Fitting a minibinder to a YopX domain protein

The site on this YopX domain-containing protein from Paenibacillus posed a mixed chemical problem. Exposed tryptophans lay beside acidic side chains and the open edge of a β-sheet, so a binder had to cover aromatic rings while accommodating charges and backbone groups that normally hydrogen-bond to water.

The target sequence was: MRKFRGKAIDHGKHHGKMVYGHLSEWESGSWIDCGTEQESEWVPVDPETVGQFIGIKDGTTDEEWCEDDILTPNPHAKNQELQVICYDIHQGRYKGVPLSAYELNAGNGGWTGFDIKSWQKRIGNVHENPELLAPKEGAEQHETD

The starting binder, 63 residues long, was: SNYKYYYDIEVKFKRGKMIFIVFATKKLTKPELAKSVFGILEFNLTPKQLKEITLITILENKI

Backbone model:
């Protein structure tokens, strides 16, 4: 089965944390089984944070990358924007979408993205690392003189 | 028939819990187990009760 992640919305030990495992969609909501083979642990998750692991592993760490992960670009390219892993519905595969295109396409834009390479570096994801998407100094706007 | 496995299911709500057992003649796959458990829950609970579930834990036991 394909592996997923999502932000837990339980009212217990998982609340607000990413959980990893098998996704089930039911009338009661979205659930991820983050347990073991012998002891299942089904945790309700925020459906907007659900992402699929995409089968590409980091060439250095061997960790598999997931939808909505944030990758560094080609260091030799003119465009040095960070890229978000998004699904390209036209080609049927995941792409790295520059932040500007991601924003223009309301959190998608997979069809405008670049091929993902295992030598890129994952530095976070859009759900746990919103600071990577925002300009610096945004949080101090309420009291600057 | 001749059961080989049983599954202890604990369903936690915002307030309270529900415990039941599913018997099987074979080891259930994760999708089969989910279909069985959610089928039971969605058949027996109201939509309001379903939204109050905060965790489901399942322990597999071999007989």
């Amino acid at each position: 089965m394909r592996k997923f992640r999502g932000k837990a919305i339980d009212h217990g030990k998982h609340h607000g944390k990413m959980v990893y495992g098998h996704l089930s969609e039911w009338e009661s909501g979205s659930w991820i089984d983050c347990g073991t083979e012998q002891e299942s642990e089904w945790v309700p998750v925020d459906p907007e944070t659900v992402g699929q692991f995409i089968g590409i592993k980091d060439g250095t760490t061997d960790e598999e990358w997931c939808e909505d992960d944030i990758l560094t670009p080609n260091p030799h390219a003119k465009n040095q924007e960070l890229q978000v892993i998004c699904y390209d519905i036209h080609q049927g595969r995941y792409k790295g979408v520059p932040l500007s295109a991601y924003e223009l396409n309301a959190g998608n834009g997979g069809w405008t993205g670049f091929d993902i390479k295992s030598w890129q570096k994952r530095i976070g994801n859009v759900h746990e690392n919103p600071e990577l998407l925002a300009p610096k100094e945004g949080a101090e706007q309420h009291e600057t003189d | 028939s001749n059961y080989k496995y049983y599954y202890d299911i604990e369903v936690k709500f915002k307030r309270g819990k529900m415990i039941f057992i599913v018997f099987a003649t074979k080891k259930l796959t994760k999708p089969e187990l989910a279909k069985s458990v959610f089928g039971i829950l969605e058949f027996n609970l109201t939509p309001k009760q379903l939204k109050e579930i905060t965790l489901i834990t399942i322990l597999e036991n071999k007989i």

All structures and outcomes here were computed, not measured, with each effect judged by comparing predicted interfaces.

In the starting model, the binder's first helix lay across the target's Trp26, Trp31 and Trp42, while its third strand paired with the target's backbone from Gln38 to Trp42. Each step made one substitution in the template, meaning the best design so far, and only an improvement was carried forward.

1. L33P underperformed the starting design in silico. The binder's Leu33, in the first helix, had only grazed the target's Ser40 and Trp42, yet with proline the model could not place the binder reliably. Proline lacks the amide hydrogen that a helix needs, so the damage may have been to the helix itself.

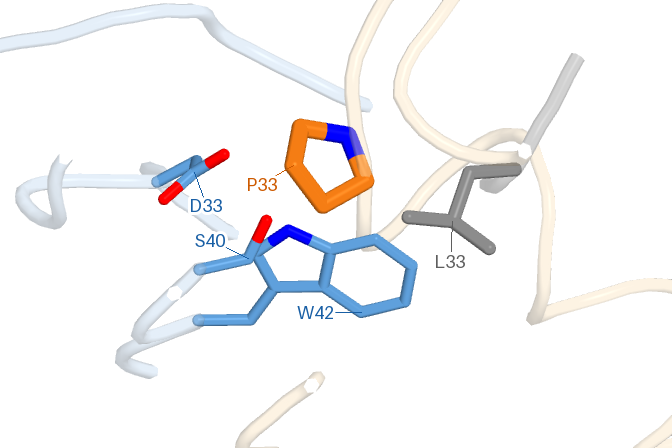
L33P laid onto the earlier pose, with the old side chain in gray, the new one in orange, and target residues Asp33, Ser40 and Trp42 in blue. Throughout, dashed lines are the polar contacts of just the one model drawn; the text goes by what most predictions agree on, which may be fewer bonds.

2. E60R, in the third strand, left predicted binding about the same and was not kept. Arginine preserved glutamate's backbone pairing with the target's Gln38 and added hydrogen bonds, including one to the backbone of Glu37. Meanwhile, the binder's Lys30 lost contacts with the target's Thr36, Glu37 and Ser40, which may have cancelled the gain.

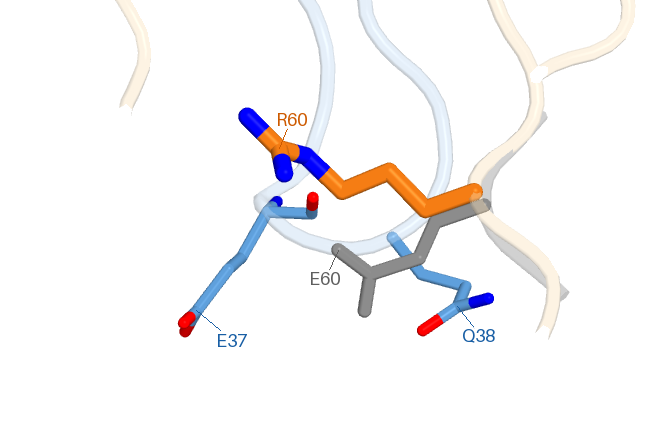
E60R beside target residues Glu37 and Gln38.

3. With K35E, the design was about as likely to bind as before, by the model, and the template stood. Lysine and glutamate alike only brushed the target's Trp26 from the first helix, which probably explained why reversing the charge mattered so little.

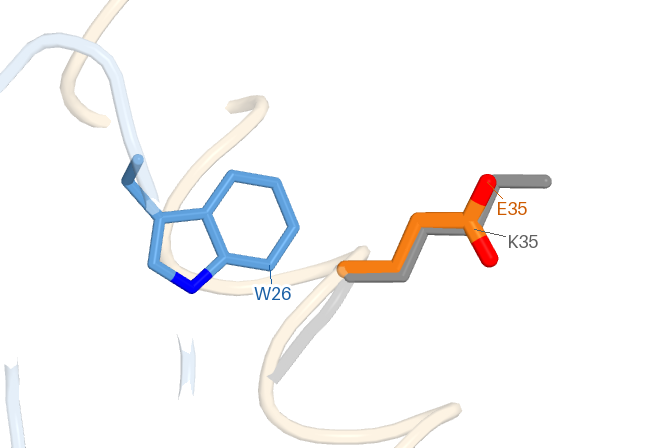
K35E beside the target's Trp26.

4. A34E was expected to reduce affinity. The binder's Ala34, in the first helix, had rested against the target's Trp26 and Trp42, and the variant had no dependable predicted placement. Glutamate was probably too large for that space, and burying its charge would have added a cost.

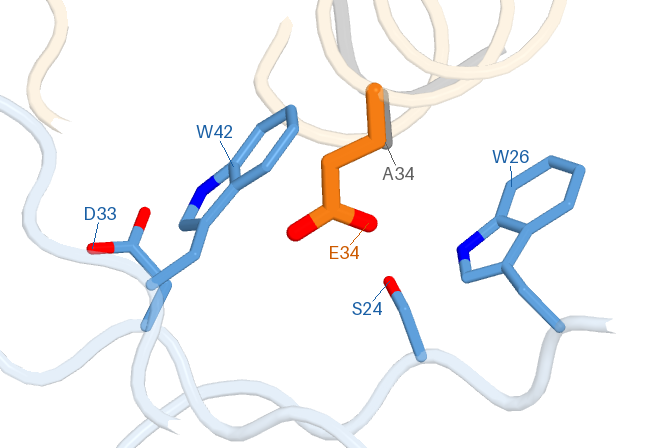
A34E laid onto the earlier pose, with target residues Ser24, Trp26, Asp33 and Trp42.

5. L50Y made binding less likely, according to the model. Leu50, in the binder's second helix, had leaned on the target's Ser28, whereas with tyrosine the arrangement of the complex became uncertain. A rigid ring may have fitted poorly against this target loop, though there were no reliable new contacts to confirm it.

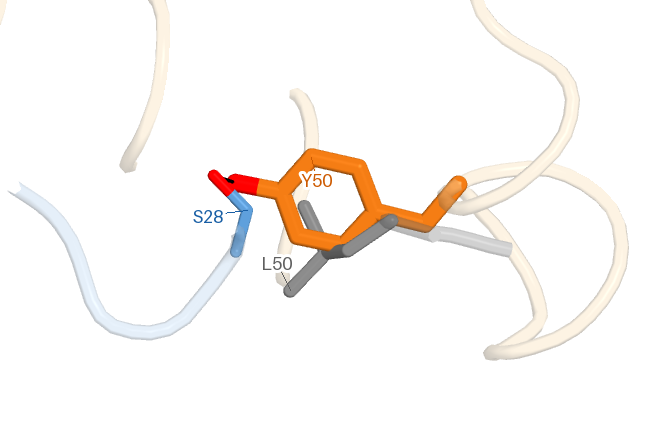
L50Y beside the target's Ser28.

6. I9V outperformed the starting design in silico and became the template. Neither isoleucine nor valine at this position in the binder's first strand made steady contact with the target, so the contacts did not explain the gain. A slightly smaller side chain may have changed how the binder's own fold settled.

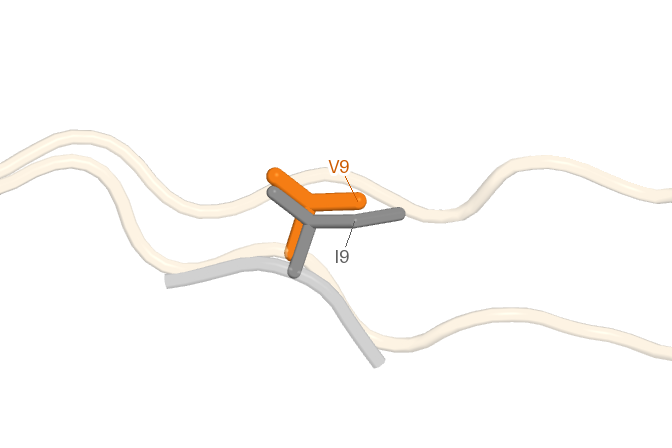
I9V, with no target residue close enough to be drawn.

7. A34K fell far below the new template in silico. Alanine's fit against the target's Trp26 and Trp42 gave way to a complex that the model could not define with confidence. Both charges had now fared poorly here, which pointed to size more than to the sign of the charge.

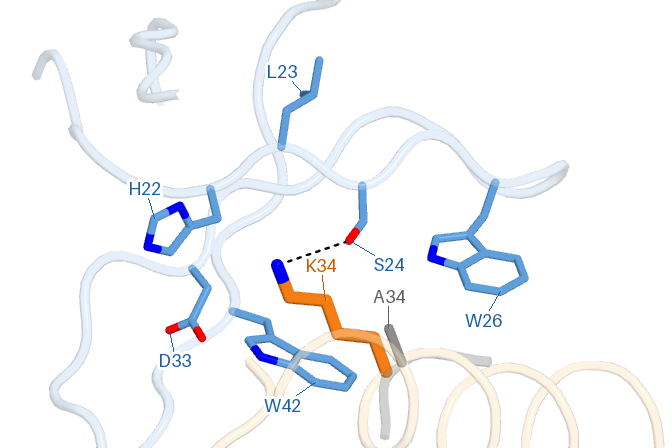
A34K among target residues His22, Leu23, Ser24, Trp26, Asp33 and Trp42.

8. For A34V, the model predicted a large loss of affinity. It found no convincing placement to replace alanine's contact with the two target tryptophans. Valine is nonpolar, so charge could not be the whole explanation at this position. Even modest extra bulk seemed unwelcome, and valine's branching also suits helices poorly.

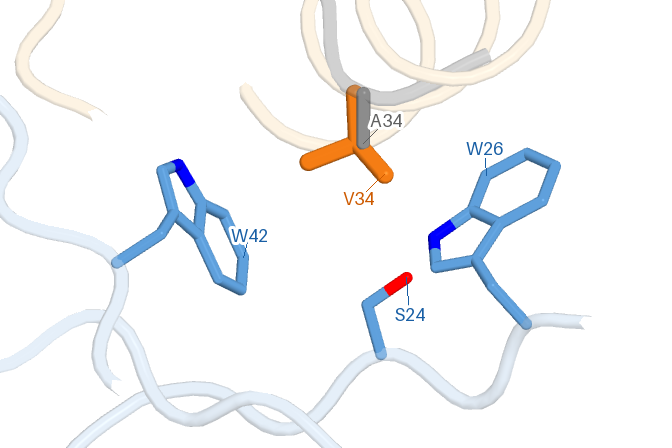
A34V with target residues Ser24, Trp26 and Trp42.

9. E60R, now made alongside Val9, was expected to enhance affinity and joined the template. Like glutamate, arginine paired with the backbone of the target's Gln38, but it also formed a salt bridge with Glu37 and a hydrogen bond to that residue's backbone. Elsewhere, the binder's Lys27 lost its own bridge to Glu37, Lys30 traded hydrogen bonds to that target loop for contact with His22, and Leu33 settled against the target's Trp42. Arginine's salt bridge had been absent in step 2, suggesting that its value depended on the surrounding design.

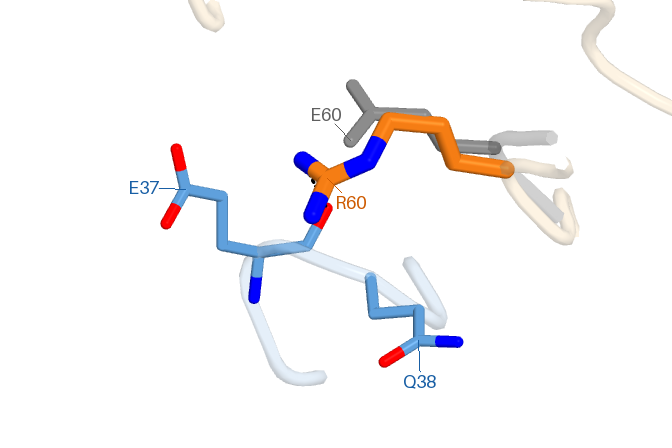
E60R with target residues Glu37 and Gln38.

10. L59N left the binder far less likely to bind, by the model. Leu59, in the third strand, had lain against the target's Glu39, while asparagine only skimmed Gln38 and Glu39. The binder's Arg60 gained hydrogen bonds to Gln38, but these did not make up the difference. Asparagine tends to be a poor strand former and may have unsettled the pairing.

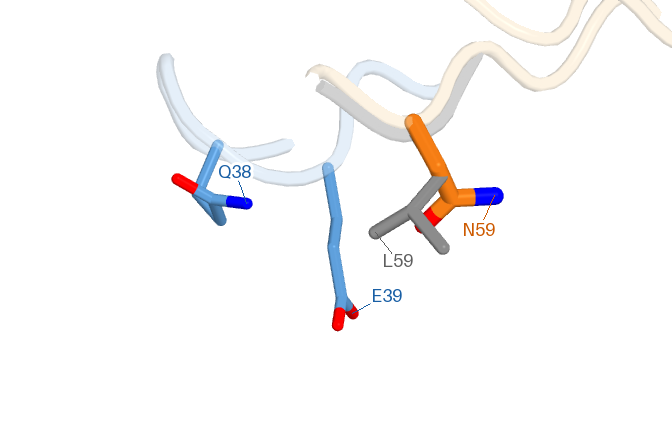
L59N beside target residues Gln38 and Glu39.

11. I58A outperformed the template in silico and was carried forward with Val9 and Arg60. Alanine kept this strand position's backbone hydrogen bond with the target's Ser40 and its contact with Trp42, but gave up isoleucine's packing against Ser40. The binder's Lys30 then gained hydrogen bonds to the target's Ser40 and the backbone of Thr36, and nestled against Asp33. Trimming one side chain had plausibly made room for another.

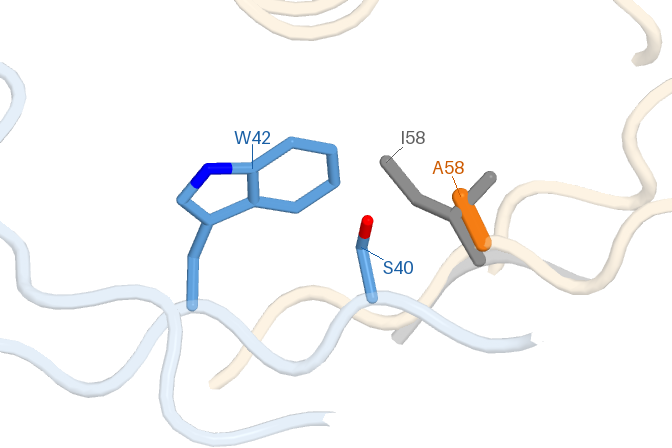
I58A beside target residues Ser40 and Trp42.

12. K30H brought no clear change in predicted affinity, so lysine stayed. From the first helix, lysine had made a salt bridge with the target's Asp33 and hydrogen bonds to Thr36 and Ser40. Histidine lost these but remained against His22 and Asp33 and hydrogen-bonded to the latter, which apparently sufficed.

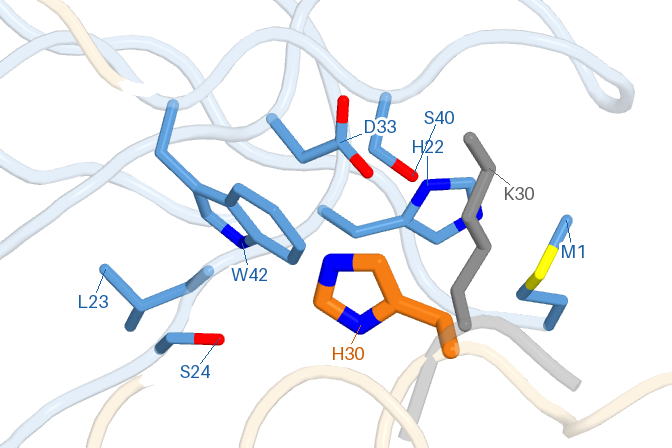
K30H among target residues Met1, His22, Leu23, Ser24, Asp33, Ser40 and Trp42.

13. T54Y ran level with the template in silico and was set aside. Threonine, in the third strand, had scarcely reached the target's Asp10 and Pro44, whereas tyrosine lay against Asp10 and His11. The added contact brought no evident benefit, perhaps because it was at the rim of the site.

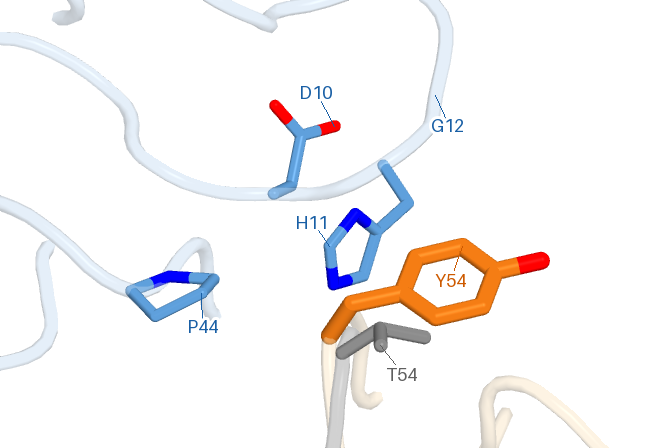
T54Y with target residues Asp10, His11, Gly12 and Pro44.

14. After R60K, binding was about as likely as before, by the model, and arginine was retained. Lysine kept the salt bridge to the target's Glu37 and the pairing with Gln38, while losing the hydrogen bond to the Glu37 backbone. Either positive side chain appeared able to serve this acidic loop.

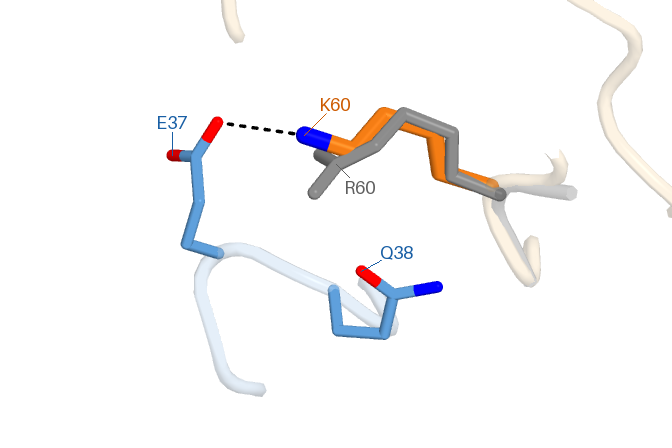
R60K beside target residues Glu37 and Gln38.

15. L59S was expected to leave affinity roughly unchanged and was not adopted. Leucine had rested on the target's Gln38 and Glu39, and serine made only glancing contact with them. Asparagine had done the same in step 10, so lost packing alone could not explain that large drop. The difference may have come from asparagine's backbone preferences or from the template, which now contained Ala58.

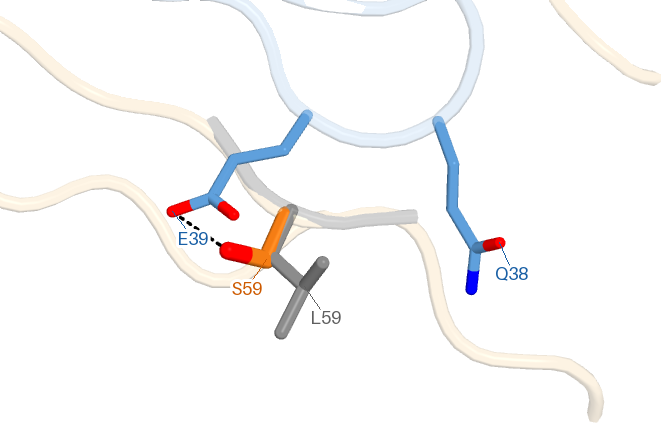
L59S beside target residues Gln38 and Glu39.

16. A34M underperformed by a wide margin in silico. In this template alanine touched the target's Trp42, and methionine reached Ser24 and Trp26 as well. However, the binder's Glu42 lost its contact with the target's Glu27 and its hydrogen bonds to the backbone of Glu27 and Ser28. The longer side chain may have propped the helix away, consistent with the poor showing of every larger residue tried here.

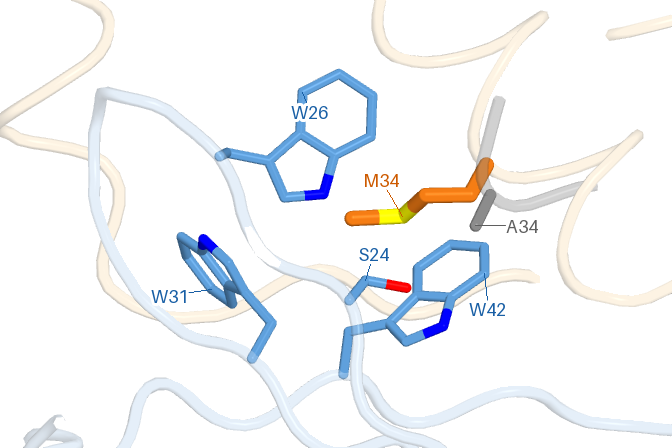
A34M among target residues Ser24, Trp26, Trp31 and Trp42.

17. L33F lowered the modelled likelihood of binding. Leucine had lain against the target's Trp42, whereas phenylalanine met Ser40 instead. Although the binder's Pro31 gained contact with the target's His22, its Val37 came off Trp42, and its Lys30 lost packing with Asp33 and the hydrogen bond to Ser40. The ring seemed to have shifted the helix on the target.

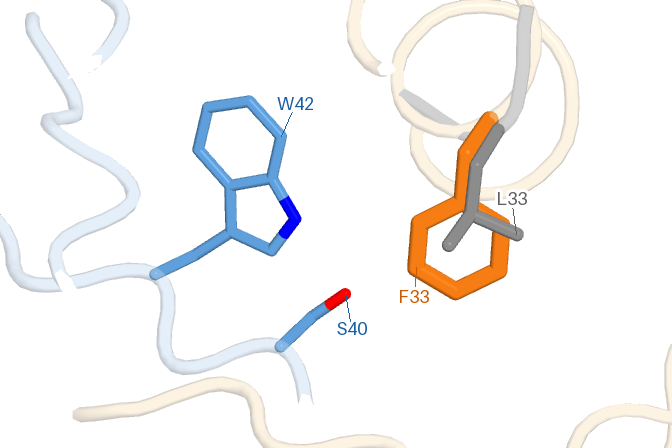
L33F beside target residues Ser40 and Trp42.

The best design overall was the template from step 11, which combined I9V, E60R and I58A. It far outperformed the start in silico, and its interface was predicted with confidence.

Its sequence was: SNYKYYYDVEVKFKRGKMIFIVFATKKLTKPELAKSVFGILEFNLTPKQLKEITLITALRNKI

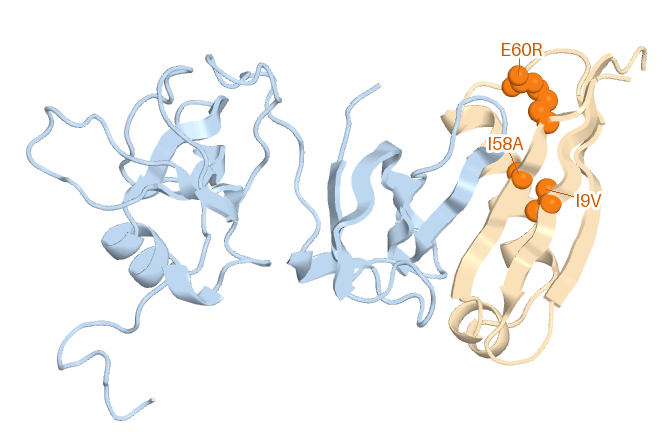
The final complex, with the target in pale blue, the binder in pale orange, and the side chains that differ from the start as orange spheres.

The predictions favored a binder that covered the target's Trp26, Trp31 and Trp42 with a close-fitting nonpolar surface, supplied here by Leu33, Ala34, Val37, Phe38, Ile53 and Ile56. Of these, only positions 33 and 34 were varied, and leucine and alanine fared best. Alongside that surface, binder positions 56, 58 and 60 paired through their backbones with the target's Trp42, Ser40 and Gln38, with the small alanine preferred to isoleucine at 58.

Near the acidic residues, the predictions favored arginine or lysine at binder position 60, facing the target's Glu37, once valine occupied position 9 away from the interface. Lysine or histidine at position 30 served as a partner for the target's Asp33. The choices to avoid were residues larger than alanine at 34, proline or phenylalanine at 33, tyrosine at 50 and asparagine at 59. In these models, leaving the helix room to sit close to the tryptophans appeared to matter more than adding contacts with bigger side chains.